Biochemist: Which residue stands out at this site on the STAS/SEC14 domain-containing protein from an unclassified Marinomonas?

Structural biologist: A glutamate on a helix, hydrogen-bonded by three light-chain residues of our starting antibody Fv. Every structure and binding effect we discuss is computed, not measured.

Biochemist: The target's sequence is: MAFSLAREENNIIKVVFNDAVDFQQRVAAVDQVCQLVQEGEVVKLLVDLSHFENLMTLEEQEKFGIYLASQDELENAKVASVTAHACSENVIVEAVAFTNGYQVVNFHSLKDAQAWLLGEFN

The starting Fv is: VH: EVQLVESGGGLVKPGGSLRLSCAASGFTSRPLFMNWVRQAPGKGLEWVGRIRSKSNDGPTDYAAPVKGRFTISRDDSKNTLYLQMNSLKSEDTAVYYCTTENLDDELYILIFYWGQGTLVTVSS VL: QSVLTQPPSVSGAPGQRVTISCTGSSSNIELGALVYWYQQLPGTAPKLIIYGSNERPSGVPDRFSASKSGPSASLAITGLQAEDEADYYCQSNDYSGTYQQVFGTGTKVTVL

Predicted structure:
Amino acid sequence: MAFSLAREENNIIKVVFNDAVDFQQRVAAVDQVCQLVQEGEVVKLLVDLSHFENLMTLEEQEKFGIYLASQDELENAKVASVTAHACSENVIVEAVAFTNGYQVVNFHSLKDAQAWLLGEFN
Amino acid sequence: EVQLVESGGGLVKPGGSLRLSCAASGFTSRPLFMNWVRQAPGKGLEWVGRIRSKSNDGPTDYAAPVKGRFTISRDDSKNTLYLQMNSLKSEDTAVYYCTTENLDDELYILIFYWGQGTLVTVSS
Amino acid sequence: QSVLTQPPSVSGAPGQRVTISCTGSSSNIELGALVYWYQQLPGTAPKLIIYGSNERPSGVPDRFSASKSGPSASLAITGLQAEDEADYYCQSNDYSGTYQQVFGTGTKVTVL
């Protein structure tokens, strides 16, 4: 399985990608997150991309960003992505999601991402 | 199969208001976005704004020249998109088109459907 | 104001190939945004002829095709016919701060 997904005790939904990840796997992860969303929940989502190889083309990244932004279950979600320090491979996904009303912030550590999702920063 | 029919165009004086409607039918699934696009006589196409489809009267986005003057809304019970245009200017004279963006869920590509347009003339 | 730049006109004889360029920027086409192409006959609404950068809707002949590279896209018409004389527009999403859709400046195709 190219990703693992779980709701943590602090109510964050965490998705971890560890290998080469294509467009269909990113879509499948969104679908599984949406199945965990409870009625009326404002979702806190942690996406760990720090060890993934992104196989999506730039066009596939725009298609994915649009698909992510079209999910009603994720309306007003807070999304923290974690990438390797010098990585820019998630930029179009973040741009598309942000312009469609999502709170999407990129981090280079799981600790900072988790702190932001829990309201421990600004 | 999808049909979009605009109405409500006409002649209006500068500073006036006008409300356009777009009746939509033939959908097999709800569009993700609905837009207004305009074309001034002899000119190119210009995006006016959009509304994201959904239960909370979805977020809207507007082109800079119309922000604050135009409001996009929809009535799901009538399958109708609206454009409320206030503080109209001569540069708002155009044919106004209603469009939808429907997701092709095999290709994950948005397909645009267009109406035939309605003419708005702003003239003193 | 963001726009996609197209040549004002191109022309060709029947049976020839013409191409129409569409040049964007790092906030739209170069970023990866999909490109759409429209044909507009005089006095009519635009007709979608290419979506998703190179997909043709049902009923659009295969002599219409499109490609893109970097900040630029191109529409090709092979086997040019008299009925291809029209205005052509490209379109993409633009993500430079506030979301917008941007259209090309338009190209008139003349069949000689």

How do they meet?

Structural biologist: I number sequentially along each chain, with H: for heavy, L: for light and no prefix for the target. That glutamate is Glu62. The light chain also meets Glu59 and the surface from Ile92 to Thr99. CDR-H3 lies against Phe23, Val27, Lys63, Ile66 and Tyr67, while CDR-H2 reaches Ala69 and Asp72.

Biochemist: Taking the best design so far as our baseline, would L:S53A make it bind any differently?

Structural biologist: Yes, more weakly, by prediction. L:Ser53 in CDR-L2 hydrogen-bonds to Glu59, whereas alanine has no hydroxyl and makes no lasting contact. The lost bond may contribute, though one mutant cannot establish that.

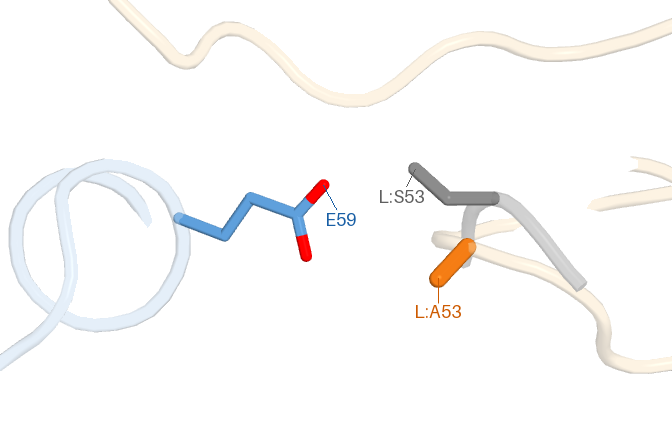
L:S53A beside Glu59, with the old side chain gray, the new one orange and target residues blue. These views use one predicted model apiece and draw its polar contacts as dashes; only those that persist from model to model count as bonds in the text.

Biochemist: In which direction does H:N56M push binding?

Structural biologist: Nowhere; predicted binding stays put. Asparagine and methionine both merely graze Glu75 from CDR-H2, so there seems little to gain or lose.

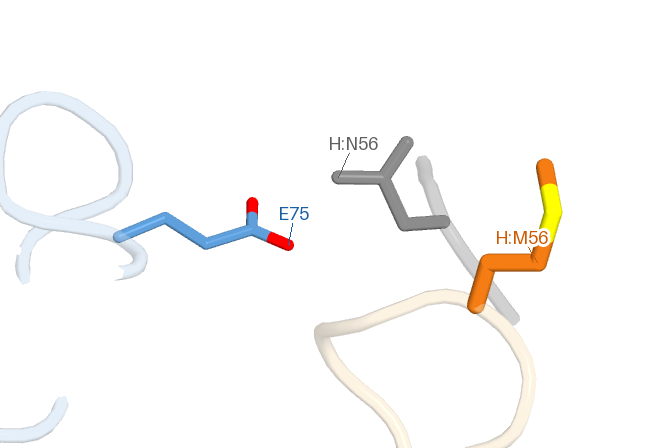
H:N56M near Glu75.

Biochemist: Would L:L31F compromise the hold on the target?

Structural biologist: Unlikely; the modelled hold tightens. This CDR-L1 position rests against Ile92 either way, and the broader ring may cover that hydrophobic side chain better. H:Lys54 also gains a salt bridge with Asp72. This mutant becomes the baseline.

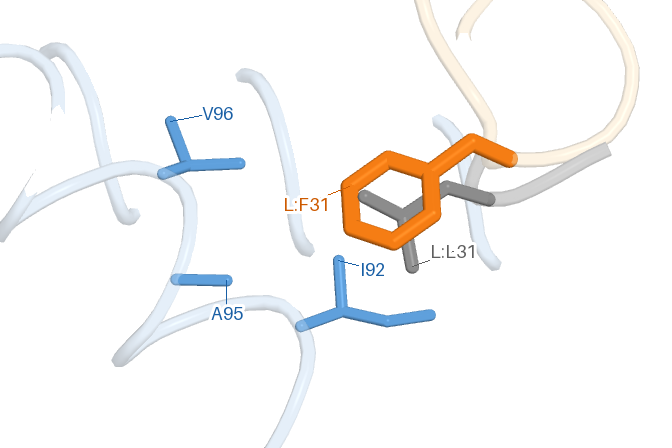
L:L31F with Ile92, Ala95 and Val96.

Biochemist: Does H:K54R impair binding?

Structural biologist: No, predicted binding is left intact, though no better. Both CDR-H2 side chains pair with Asp72 and hydrogen-bond to the Ser70 backbone. Arginine adds a bond to the Gln71 backbone but stops packing against Ser70. Either positive residue seems to serve, and lysine stays.

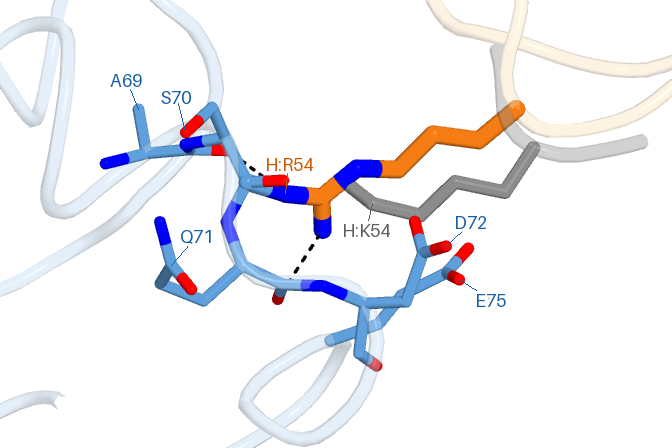
H:K54R beside Ala69, Ser70, Gln71, Asp72 and Glu75.

Biochemist: Would L:Y95E change how the Fv binds?

Structural biologist: Yes, it is predicted to bind far more weakly. L:Tyr95 in CDR-L3 hydrogen-bonds to Glu62 and lies against it, Val96 and Thr99. Glutamate keeps only Thr99, and probably repels Glu62. Although L:Ala33 and L:Leu34 gain contacts with Glu62, three other hydrogen bonds go: L:Asn93 to Glu62, H:Arg50 to Asn100, and the H:Leu107 backbone to Lys63.

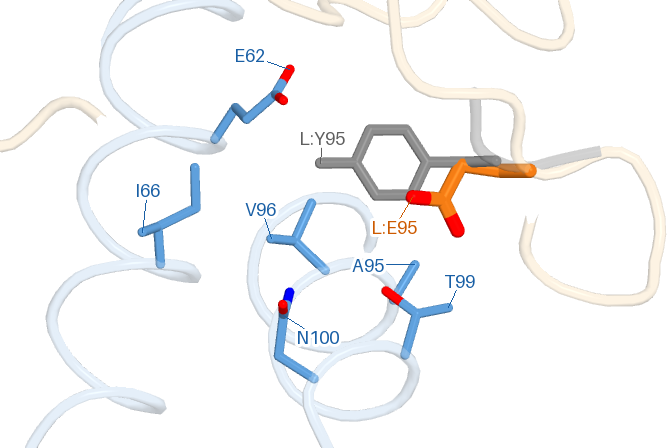
L:Y95E among Glu62, Ile66, Ala95, Val96, Thr99 and Asn100.

Biochemist: Which way does H:L110Y move binding?

Structural biologist: Downward, in the prediction. Both residues sit against Ile66 from CDR-H3. L:Phe31 gains contact with Ala95, but H:Lys54 loses its salt bridge to Asp72. Perhaps the bulkier ring shifts the fit; the local contacts don't explain it.

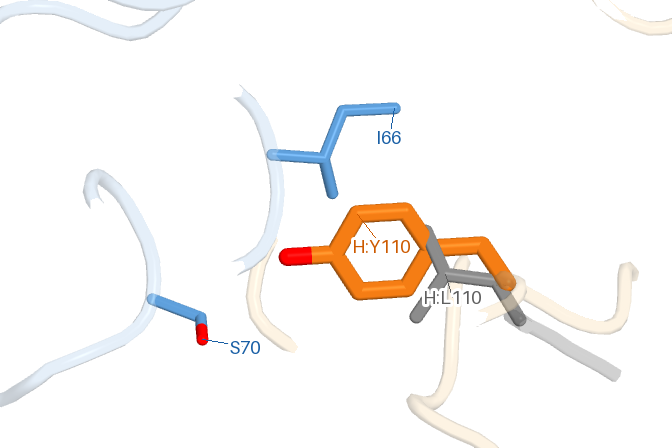
H:L110Y with Ile66 and Ser70.

Biochemist: Is L:Y95F likely to compromise the hold?

Structural biologist: Yes, the computed hold is far weaker. Phenylalanine still covers Val96 and Thr99, but loses both the hydrogen bond and the packing with Glu62, and the H:Leu107 backbone lets go of Lys63. Only a hydroxyl has been removed, so I infer that this position needs a donor for Glu62, which glutamate also fails to supply.

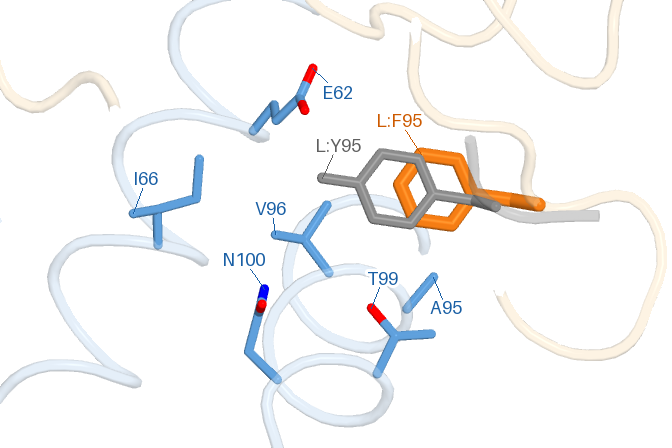
L:Y95F among Glu62, Ile66, Ala95, Val96, Thr99 and Asn100.

Biochemist: Does H:R52L impair binding?

Structural biologist: Yes, predicted binding is impaired. H:Arg52 in CDR-H2 donates a hydrogen bond to the Ala69 backbone; leucine cannot, and only brushes Asn100. L:Leu34 gains packing on Glu62, but H:Lys54 loses its packing on Asp72, and the bonds from H:Leu107 to Lys63 and L:Asn93 to Glu62 disappear. A long polar side chain seems to help seat the Fv.

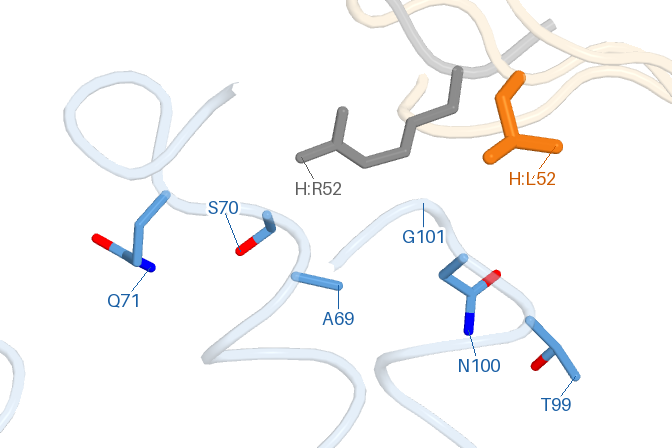
H:R52L near Ala69, Ser70, Gln71, Thr99, Asn100 and Gly101.

Biochemist: Would H:R50S, H:L107D and L:Y95M together make a difference?

Structural biologist: Yes, predicted binding is far weaker, and no reliable pose emerges. In the baseline, H:Arg50 in CDR-H2 bonds to Asn100, the H:Leu107 backbone in CDR-H3 to Lys63, and L:Tyr95 to Glu62. Methionine lacks the tyrosine's hydroxyl, which fits the earlier results, but I cannot apportion blame among three substitutions.

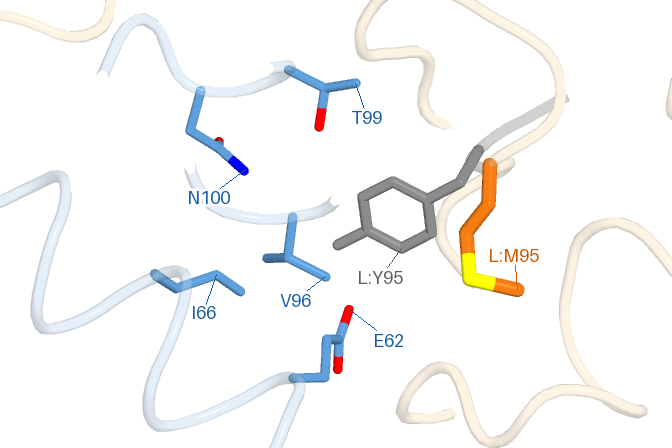
L:Y95M laid onto the baseline pose, with Glu62, Ile66, Val96, Thr99 and Asn100.

Biochemist: Where do H:N102D, H:I109L and L:Y99L push binding?

Structural biologist: Steeply downward, by prediction, again without a trustworthy pose. In the baseline's CDR-H3, H:Asn102 has no stable target contact and H:Ile109 leans on Lys63, while L:Tyr99 in CDR-L3 covers Thr99. The added charge, altered branching or missing ring could each matter.

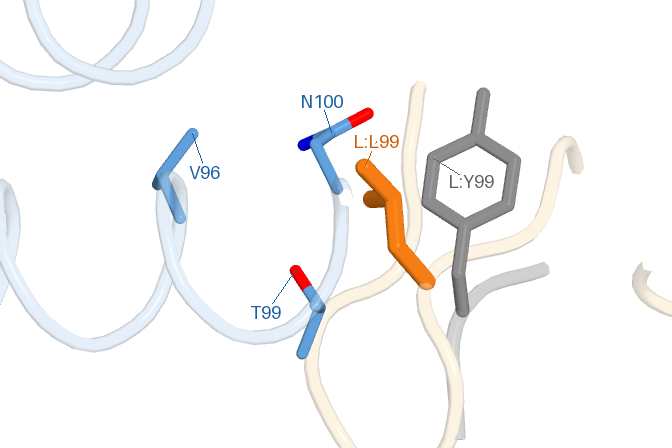
L:Y99L laid onto the baseline pose, with Val96, Thr99 and Asn100.

Biochemist: Would L:S53N compromise the hold?

Structural biologist: Yes, the model suggests a looser hold. Asparagine can donate hydrogen bonds, yet it hardly reaches Glu59, where serine makes one. The L:Ala33 backbone gains a bond to Glu62, but L:Tyr95 stops packing there and H:Leu107 loses its bond to Lys63. Polarity alone seems insufficient.

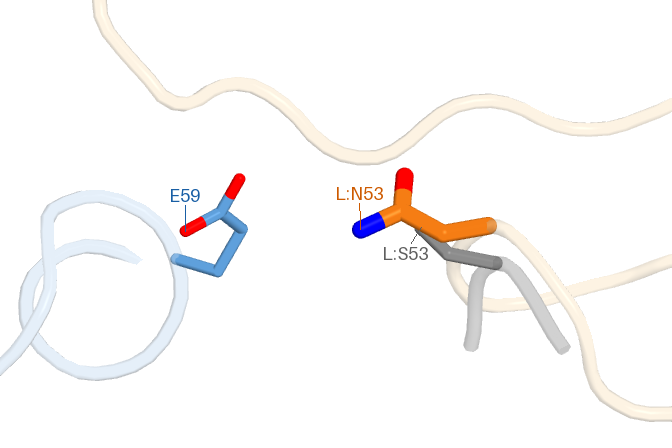
L:S53N beside Glu59.

Biochemist: Do H:I109L, L:F31Y and L:G32L together impair binding?

Structural biologist: No, computed binding is about the same. H:Leu109 keeps the Lys63 contact. In CDR-L1, L:Tyr31 loses Ile92, and L:Leu32 loses glycine's faint contacts with Leu58, Glu59 and Glu62. New packing, L:Ala33 on Leu58 and L:Leu34 on Glu62, may compensate, although H:Lys54 no longer packs on Asp72. H:I109L is tolerated in this company, but the baseline stands.

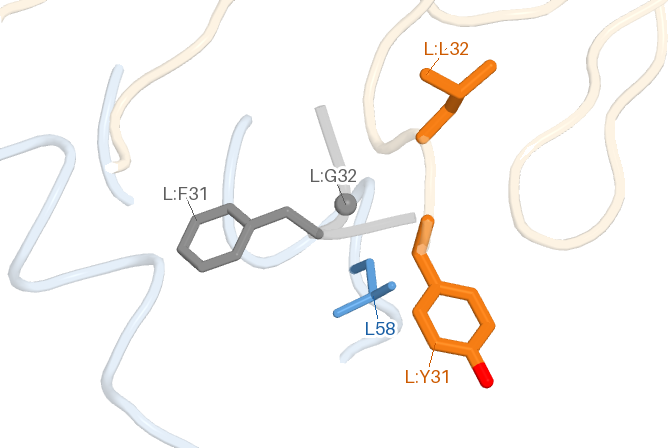
L:F31Y and L:G32L near Leu58, with the old binder laid onto the new pose.

Biochemist: Would H:R50A, H:Y108H and L:G32E leave it binding differently?

Structural biologist: Yes, far more weakly in the prediction, with no dependable pose. Alanine cannot make arginine's bond to Asn100. Histidine is smaller and more polar than the CDR-H3 tyrosine nestled against Phe23, Val27 and Tyr67. Glutamate brings negative charge near Glu59 and Glu62. Any of these could be responsible.

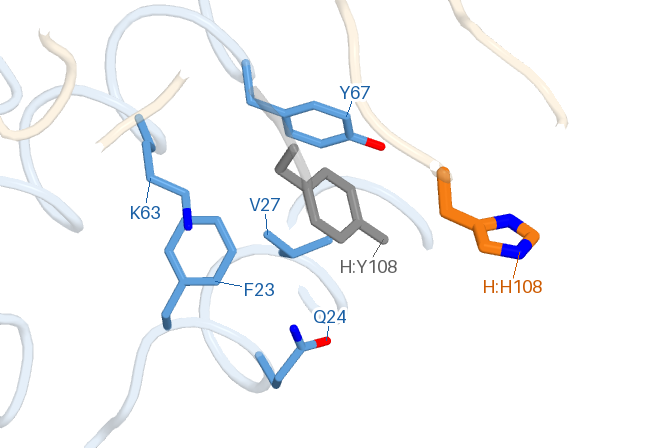
H:Y108H laid onto the baseline pose, with Phe23, Gln24, Val27, Lys63 and Tyr67.

Biochemist: In which direction does H:R52K push binding?

Structural biologist: Upward, as computed. Lysine keeps the bond to the Ala69 backbone and adds one to the Asn100 backbone. Nearby, H:Ser55 and the H:Asn56 backbone gain bonds to Glu75. Its compact amine may fit between backbone carbonyls better than arginine's broad tip, while providing the donors leucine lacks. This is the new baseline.

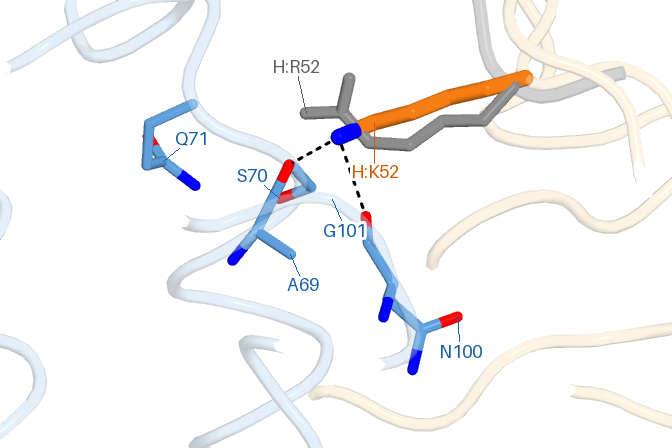
H:R52K near Ala69, Ser70, Gln71, Asn100 and Gly101.

Biochemist: Would L:S53G compromise the hold?

Structural biologist: Unlikely; the predicted hold stays about the same, although glycine loses the bond to Glu59. So that bond alone cannot account for the alanine result. Glycine's flexibility might compensate, or the changed baseline might matter; the contacts don't settle it. Serine stays.

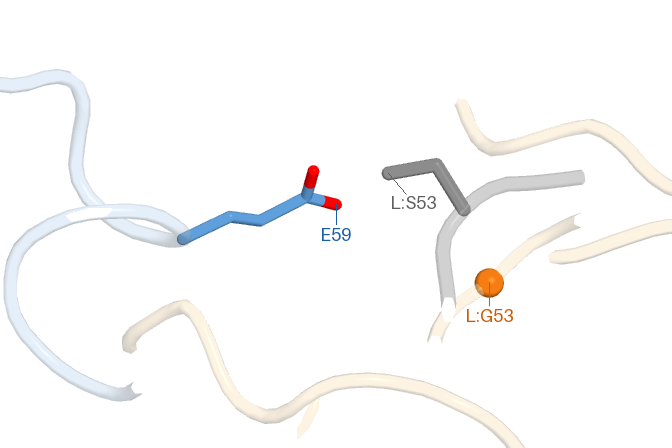
L:S53G beside Glu59.

Biochemist: Does L:S53N impair binding on this baseline?

Structural biologist: Yes, predicted binding is impaired again. Asparagine trades serine's bond for a glancing contact with Glu59. H:Tyr108 gains packing on Lys63, but the H:Leu107 backbone once more loses its bond there.

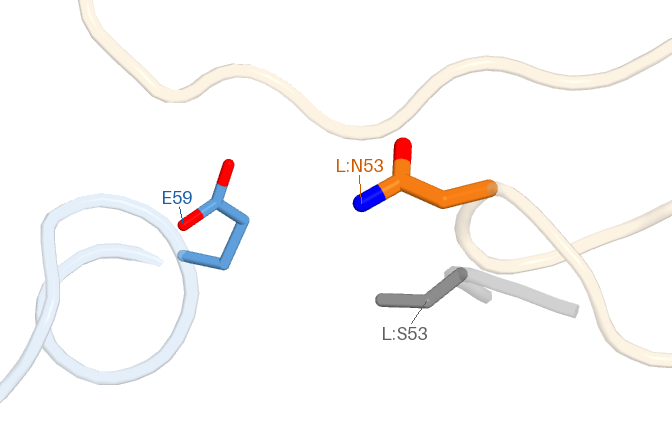
L:S53N beside Glu59, on the baseline carrying H:Lys52.

Biochemist: Would H:L32P, H:L103F and H:L107T together change binding?

Structural biologist: Yes, the mutant is predicted to bind more strongly. In CDR-H3, H:Phe103 spans Ile66, Tyr67 and Ser70, where leucine meets only Tyr67. H:Thr107 preserves the backbone bond to Lys63, while H:Pro32 in CDR-H1 largely gives up leucine's packing on Ser70. Elsewhere, H:Lys54 settles against Glu75, H:Asn56 loses its bond there, and L:Leu34 leaves Lys63. The ring's wider coverage is a plausible cause, but no mutant isolates it. All three substitutions carry forward.

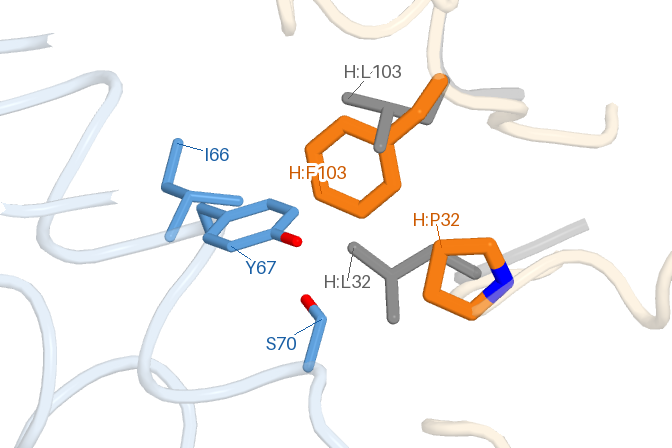
H:L103F and H:L32P with Ile66, Tyr67 and Ser70.

Biochemist: Which design is best overall?

Structural biologist: That one, combining L:L31F, H:R52K, H:L32P, H:L103F and H:L107T. It is predicted to bind far better than the starting Fv, with a confidently modelled interface.

Its sequence is: VH: EVQLVESGGGLVKPGGSLRLSCAASGFTSRPPFMNWVRQAPGKGLEWVGRIKSKSNDGPTDYAAPVKGRFTISRDDSKNTLYLQMNSLKSEDTAVYYCTTENFDDETYILIFYWGQGTLVTVSS VL: QSVLTQPPSVSGAPGQRVTISCTGSSSNIEFGALVYWYQQLPGTAPKLIIYGSNERPSGVPDRFSASKSGPSASLAITGLQAEDEADYYCQSNDYSGTYQQVFGTGTKVTVL

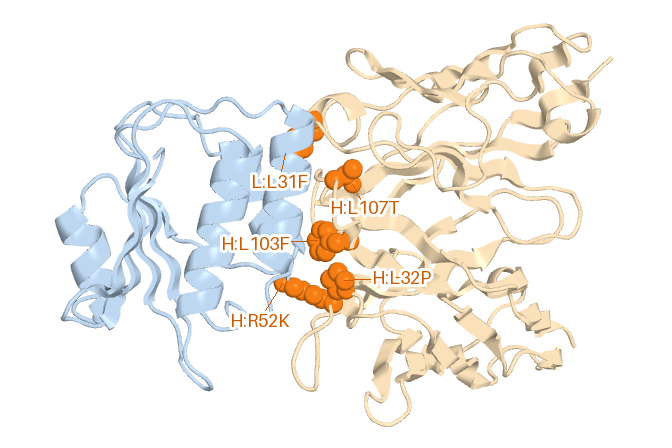
The final complex, with the target pale blue, the binder pale orange and side chains that differ from the start as orange spheres.

Biochemist: What does this target want from a binder?

Structural biologist: The predictions favor hydrogen-bond donors around Glu62, above all L:Tyr95, supported by L:Asn93 and the L:Leu34 backbone. Glu59 pairs with framework L:Lys68 and with L:Ser53, where glycine is tolerated.

They also favor aromatic rings on the exposed helical surfaces: L:Phe31 on Ile92 and Val96, L:Tyr99 on Thr99 and Asn100, H:Tyr108 on Phe23, Val27 and Tyr67, and H:Phe103 across Ile66, Tyr67 and Ser70. The evidence for the last three comes only from contacts and combined substitutions.

In CDR-H2 they favor positive donors, particularly H:Lys52 bridging the Ala69 and Asn100 backbones, with H:Arg50 also bonding to Asn100. The acidic loop is met by H:Arg30 at Asp72 and by H:Lys54 and H:Ser55 at Glu75, while the H:Thr107 backbone holds Lys63.

The predictions argue against removing the hydroxyl of L:Tyr95 or putting an acid there, and against leucine at H:52, tyrosine in place of H:Leu110, and alanine or asparagine at L:53.